Redesigning a nanobody against the Shigella flexneri TabA homolog

The nanobody covered a patch of strands, loops and short helical segments on the toxin-antitoxin biofilm protein TabA homolog from Shigella flexneri, where acidic and basic side chains lie among exposed hydrophobic ones. All structures and binding changes here were predicted by computation, and none was observed experimentally.

Target sequence: MIIGNIHNLQPWLPQELRQAIEHIKAHVTAETPKGKHDIEGNRLFYLISEDMTEPYEARRAEYHARYLDIQIVLKGQEGMTFSTQPAGAPDTDWLADKDIAFLPEGVDEKTVILNEGDFVVFYPGEVHKPLCAVGAPAQVRKAVVKMLMA

Starting nanobody, the first baseline: QVQLQESGGGLVQPGGSLRLSCAASGFTISDPRMSWVRQAPGEGREWVSSIQGGGGNTYYADSVKGRFTIARDNVKNTLYLLMDSLKSDDTAVYYCARRDEEDGENSWGQGTQVTVSS

Backbone model:
């Protein structure tokens, strides 16, 4: 897990992650359509979304097996939890079809708040709970970069 | 093609009941998390209720707890919002939404108007 801001990239950030974030800064605007945008076919692409946050208790923890996520808040605010513990057995396993699994309640959670320009990186197997409300539920615009891990 | 079509809105008196429906096509209604969201005139959108994919756990905004029930019918591929004890503050356009979609677009319906007026 890595957390930072797209306008203050640390020098130790792996170069492939830095290049992906610089691509988002150069190509994504308020007018960029929602949906999938290719950078390098299925190896590297990003999703632009607009979604509604929900209370923490209404969200479910998840993880991926094949792709790394770079989640960037473009507009609004997102609460998120993450865990430093290994993923337990999922109660919903769509890893083969959708590269996502959901965990039952009781995941050991730590909380972060992401503001505009903040990003978080989740590697395969890292447990996180996105789209949590900070206060009342609200709309958030995000870019999610997907990078296929070998 | 993913499509959501809401219906069942209308004019109702305070204390009345309505059942909203959201017919889904292009996906199985029980797979994703589904939500109801409403928007009153001149206001932002407000989350109302969600139902989990798979397990079927349900969640409600405090303003509707005990009065509203979210449910789905997997045979008809339809999401419902059963609204009881309606108040004037419940007047809004109600949208159903497919959640957990990583193709970058929430699927939203067109909305159905609910008006609570004496």
């Amino acid at each position: 897990m890595i957390i930072g801001n797209i306008h203050n990239l640390q020098p130790w950030l792996p170069q492939e992650l830095r290049q992906a974030i610089e691509h988002i800064k150069a190509h994504v605007t308020a007018e960029t359509p929602k949906g999938k945008h290719d950078i390098e076919g299925n190896r590297l692409f990003y999703l632009i979304s607009e979604d509604m946050t929900e209370p923490y208790e209404a969200r479910r923890a998840e993880y991926h097996a094949r792709y790394l996520d770079i989640q960037i808040v473009l507009k609004g605010q997102e609460g998120m939890t993450f865990s430093t513990q290994p993923a337990g057995a999922p109660d919903t396993d769509w890893l083969a079809d959708k590269d996502i699994a959901f965990l039952p309640e009781g995941v050991d959670e730590k909380t972060v708040i992401l503001n505009e320009g903040d990003f978080v990186v989740f590697y395969p197997g890292e447990v996180h709970k996105p789209l949590c409300a900070v206060g009342a539920p609200a709309q958030v615009r995000k870019a999610v970069v997907k990078m296929l891990m070998a | 093609q993913v499509q959501l079509q809401e219906s069942g809105g209308g004019l109702v008196q305070p204390g009345g009941s309505l059942r909203l429906s959201c017919a889904a096509s292009g996906f199985t209604i029980s797979d994703p998390r589904m939500s109801w969201v409403r928007q009153a005139p001149g206001e932002g959108r407000e989350w109302v209720s969600s139902i989990q994919g798979g397990g079927g756990n349900t969640y409600y905004a405090d303003s509707v707890k005990g009065r509203f029930t979210i449910a789905r019918d997997n045979v008809k591929n339809t999401l419902y919002l059963l609204m009881d004890s309606l108040k004037s503050d419940d007047t809004a356009v109600y949208y159903c939404a497919r959640r957990d979609e990583e193709d970058g677009e929430n699927s939203w319906g067109q909305g159905t108007q609910v008006t609570v007026s004496s």

Trial 1. N106D, in CDR3, gave a large predicted loss. The asparagine had hydrogen-bonded to the target's D51 and E50 backbone. Aspartate lost both bonds and put a negative charge beside D51, and in the shifted pose the binder's R99 lost its salt bridge to that residue. Repulsion was a likely cost in this setting.

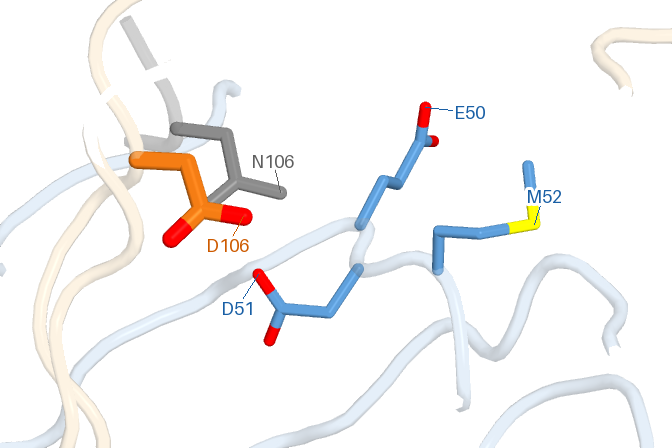
N106D beside target E50, D51 and M52, with the old side chain gray, the new one orange and target residues blue. Only one of the repeated predictions is pictured each time, with dashes for its possible hydrogen bonds; a bond that most other predictions lack is treated as absent in the text.

Trial 2. With R99E, D100E, D103W and G104V in CDR3, predicted affinity was far lower. No reliable pose emerged, so only the old contacts offered clues. R99 had formed salt bridges with target D51 and E54, and D100 with target R59. A glutamate facing two acids was a plausible problem, though no change was tested separately.

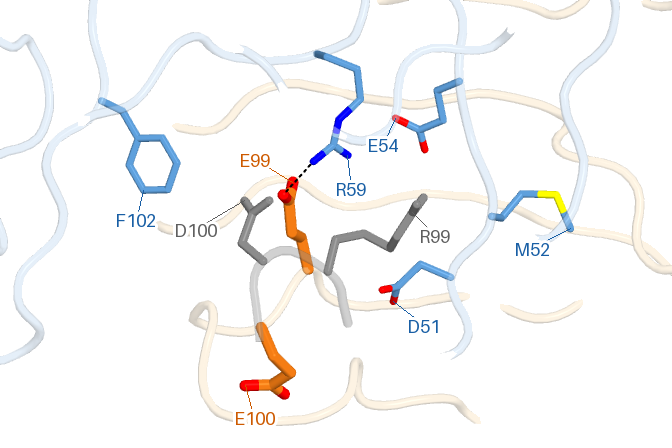
R99E and D100E with target D51, M52, E54, R59 and F102.

Trial 3. S35R, Y59D, E105D and N106R, spread over all three CDRs, brought a large predicted loss. The complex could not be modelled with confidence. Binder Y59 had rested against target E57 and A58, so aspartate may have replaced useful packing with repulsion. The new arginines may also have crowded the region around target D51 and E54.

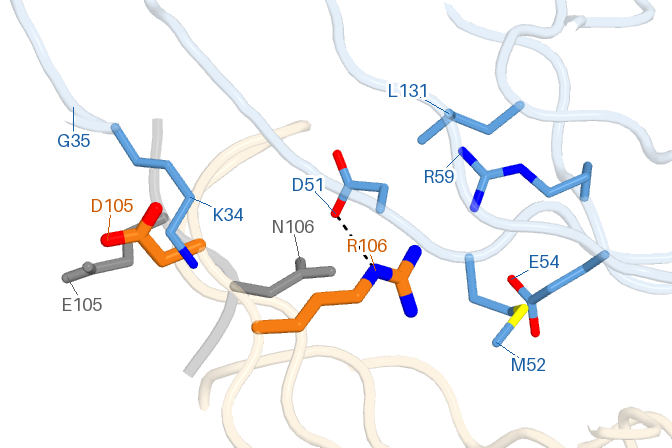
Binder changes N106R and E105D near target K34, D51, M52 and E54.

Trial 4. Predicted affinity was lower with Y59H in CDR2. Histidine kept the contacts with target E57 and A58 and added a hydrogen bond to the E57 backbone. However, the pose moved, and binder D100 lost its salt bridge to target R59. The extra bond apparently did not make up for the smaller ring or the rearrangement.

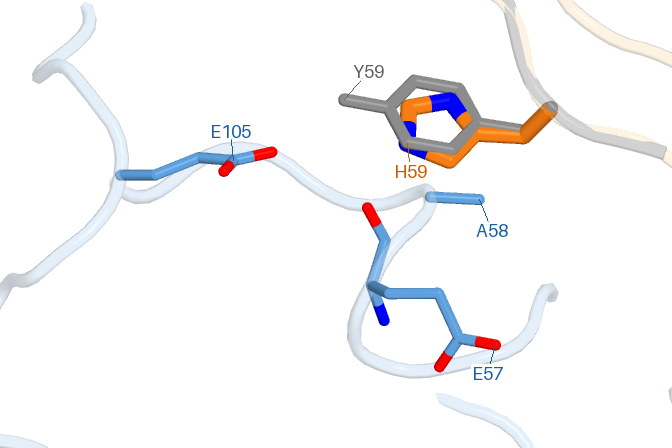
Y59H with target E57, A58 and E105.

Trial 5. G104Q in CDR3 left predicted affinity about the same. Glycine had only grazed the target, whereas glutamine lay against its L47 and V144. The pose shifted, breaking the salt bridges from binder R99 to target E54 and from binder D100 to target R59, which may have cancelled the benefit. The change was not kept.

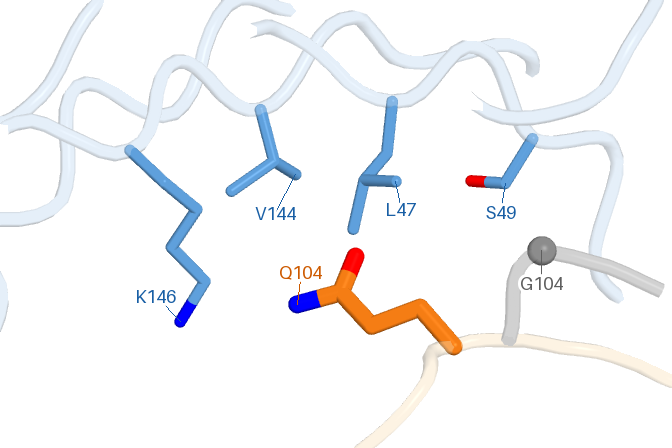
G104Q near target L47, S49, V144 and K146, with the old binder laid onto the new pose.

Trial 6. A large predicted loss followed P32L, R33Y and S35K in CDR1, combined with Y59M. There was no trustworthy pose to inspect. The set removed the salt bridge from R33 to target E54 and the aromatic ring at binder position 59. It also introduced a lysine where binder R99 already served E54, possibly crowding two positive charges together.

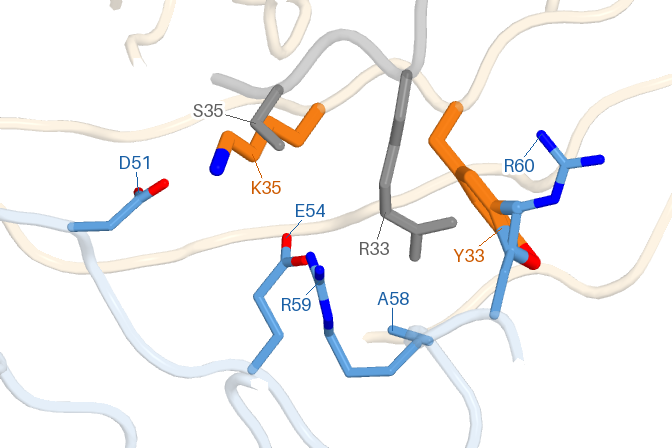
R33Y and S35K with target D51, E54, A58, R59 and R60.

Trial 7. S35K, R99N, D103N and N106Y together made little difference to predicted affinity. K35 took over the old role of R99, pairing with target D51 and E54 and bonding to the M52 backbone. N99 hydrogen-bonded to D51, Y106 lay along target E50 to M52, and N103 stayed peripheral. This suggested that the acidic patch could accept its positive partner from either position. The baseline stayed.

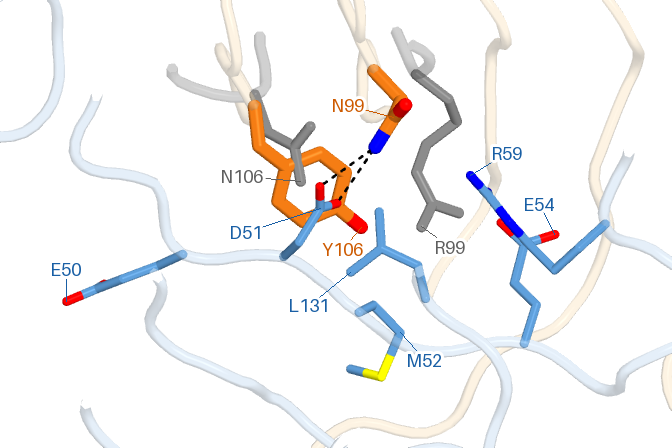
R99N and N106Y with target E50, D51, M52 and E54.

Trial 8. E102Y in CDR3 was predicted to be roughly neutral. Glutamate had paired with target K146 while sitting close to the like-charged E62. Tyrosine gave up both the attraction and the repulsion to lean on target W94, K98 and I100. It looked like an even trade and was not adopted.

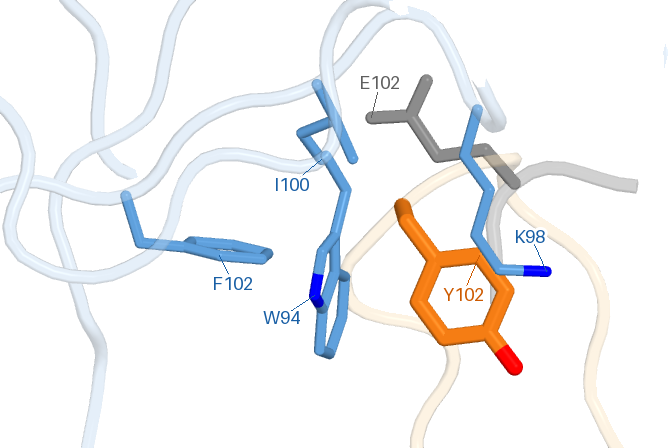
E102Y near target W94, K98, I100 and F102, with the old binder superimposed on the new pose.

Trial 9. D31V in CDR1, with S50N, Q52Y and Y59K in CDR2, produced no clear predicted gain or loss. In a shifted pose, K59 formed a salt bridge with target E105, and N50 and Y52 bonded to the target's A58 backbone. Position 31 lost contact with target W94, and positions 47 and 50 lost their hydrogen bonds to target E54. These effects seemed to balance, and the starting design remained the baseline.

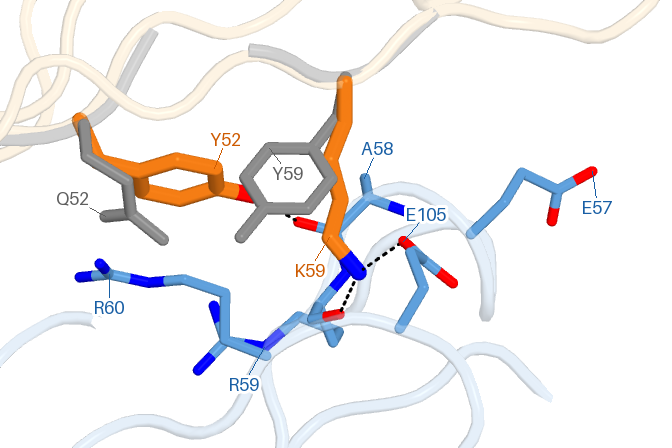
Y59K and Q52Y near target E57, A58, R59, R60 and E105, with the old binder overlaid on the new pose.

Trial 10. R33H with N106D gave a predicted gain. R33 had paired with target E54 but also sat near the positive target R59. Histidine, smaller and mostly neutral, hydrogen-bonded to E54 and nestled against it without that conflict. Binder S35, Q52 and Y59 gained hydrogen bonds too. D106 still faced target D51, and since it had been harmful alone, the comparison with trial 1 pointed to R33H as the helpful change. Both entered the new baseline.

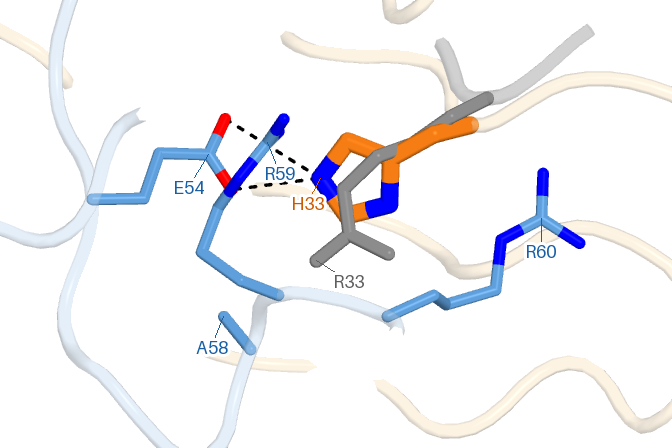
R33H with target E54, A58, R59 and R60.

Trial 11. P32Y and H33L lowered predicted affinity relative to that baseline. Y32 reached target W94 and K98, but leucine, whose side chain cannot hydrogen-bond, left target E54 for R59. Binder D100 and E102 also lost their salt bridges. The missing polar contacts probably outweighed the new packing, although neither change was isolated.

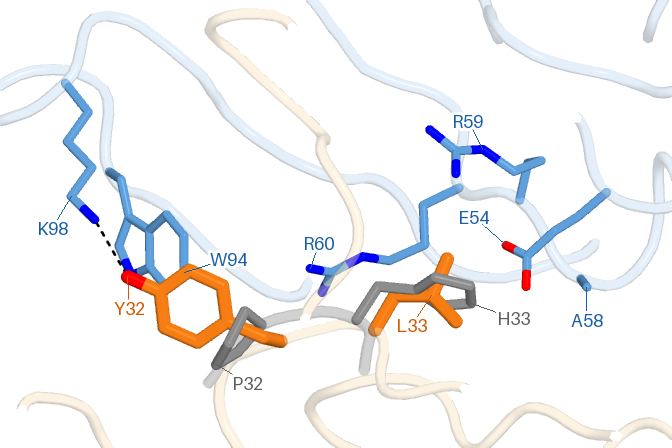
H33L and P32Y with target E54, R59, W94 and K98.

Trial 12. Predicted affinity held about level with P32S, N57K, R99Y and E102A. Tyrosine lost the salt bridge from R99 to target E54, but covered D51, M52 and E54 and preserved the bond to the M52 backbone. K57 gained a salt bridge to target E105, A102 lost one to target K146, and S32 made no lasting contact. A charge at position 99 thus seemed replaceable in this combination. None of the four was carried forward.

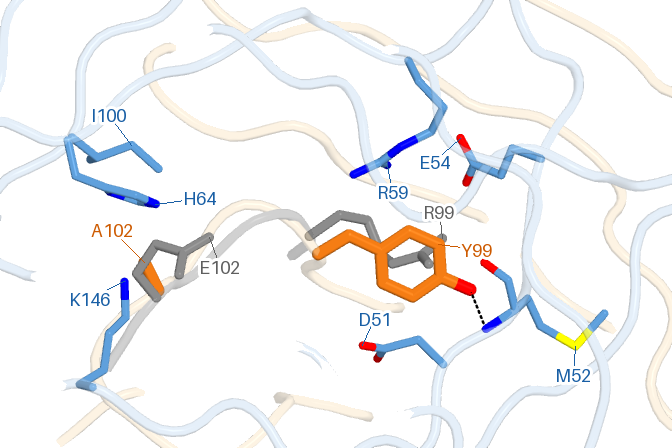
R99Y and E102A with target D51, M52, E54, I100 and K146.

Trial 13. With Q52R and G53P in CDR2 and G104Y and E105I in CDR3, predicted affinity was higher. The pose shifted, and R52 bonded to the target backbone at E57, A58 and R59 while pairing with target E105. P53 met target R60. Two previously almost idle positions also engaged: Y104 lay against target L131 and K142, hydrogen-bonding to the lysine, and I105 covered target D51 and M52, with its backbone bonding to D51. Either loop could have driven the gain, and all four changes joined the baseline.

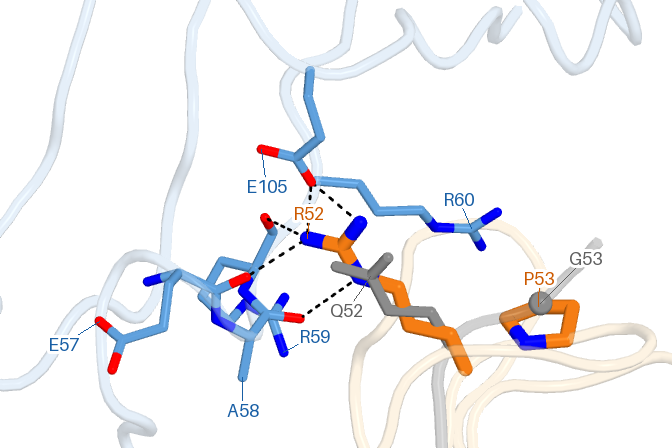
Q52R and G53P with target E57, A58, R59, R60 and E105.

Trial 14. S35L in CDR1 yielded a slight predicted gain. Like serine, leucine only brushed target E54, so its own contacts did not explain the result. Elsewhere, binder D103 gained a salt bridge with target R59, while binder R52 lost some contacts, suggesting an indirect effect on the loops. The change was kept.

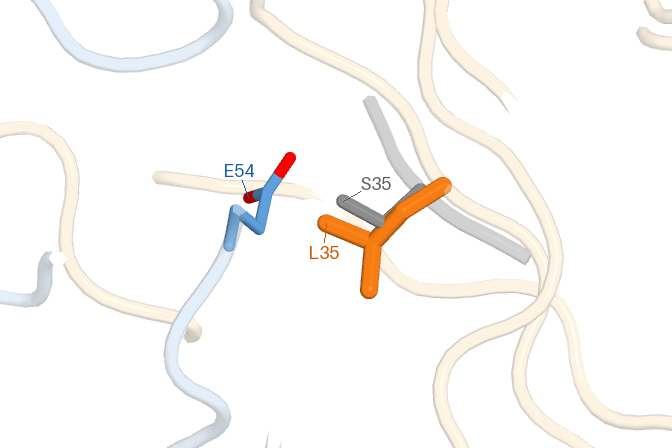
S35L beside target E54.

Trial 15. E102A alone left predicted affinity essentially unchanged. In this baseline, glutamate simply rested on target I100. Alanine hardly reached the target, while binder R52 and P53 picked up contact with target R60. The glutamate appeared to contribute little, and the baseline was retained.

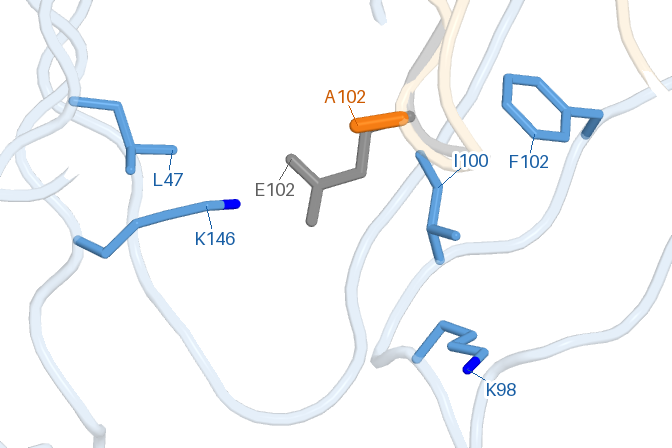
E102A with target L47, K98, I100, F102 and K146.

The best design came from trial 14 and carried R33H, S35L, Q52R, G53P, G104Y, E105I and N106D. Its predicted affinity was far higher than that of the starting nanobody, and its interface was modelled with confidence.

Final sequence: QVQLQESGGGLVQPGGSLRLSCAASGFTISDPHMLWVRQAPGEGREWVSSIRPGGGNTYYADSVKGRFTIARDNVKNTLYLLMDSLKSDDTAVYYCARRDEEDYIDSWGQGTQVTVSS

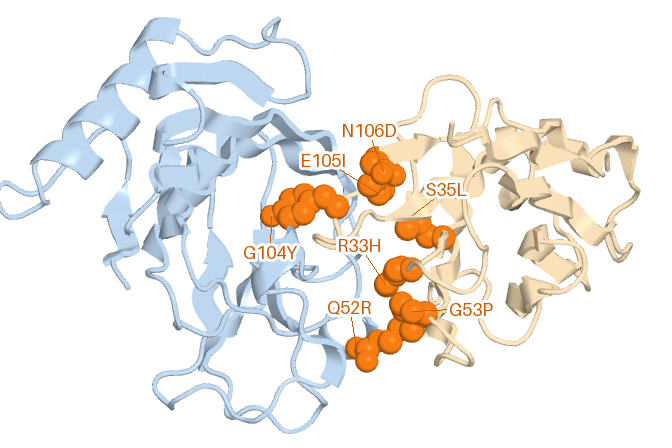
The final complex, with the target pale blue, the binder pale orange and side chains that differ from the start as orange spheres.

The predictions favored a binder that gave the target's D51 and E54 polar partners. Binder H33 and S50 hydrogen-bonded to E54, framework W47 lay against it, and R99 paired with both acids. Lysine at 35 or tyrosine at 99 could stand in for R99 within larger sets of changes, without improvement. With R99 present, leucine at 35 was slightly preferred to serine.

Around that center, the favored CDR2 had arginine at 52 to reach the target's backbone and E105, and tyrosine at 59 against target E57 and A58. The favored CDR3 had an acid at 103 for target R59 and R60, an aromatic at 104 for target L131 and K142, and a hydrophobic side chain at 105 over target M52. The choices at 52, 53, 104 and 105 were supported only as a group, while position 102 was tolerant.

The predictions argued against histidine at binder position 59 and against aspartate at 106 without R33H. More tentatively, because the evidence came from combined changes, they disfavored an acid at 99, leucine or tyrosine at 33, and a positive side chain at 35 while R99 remained.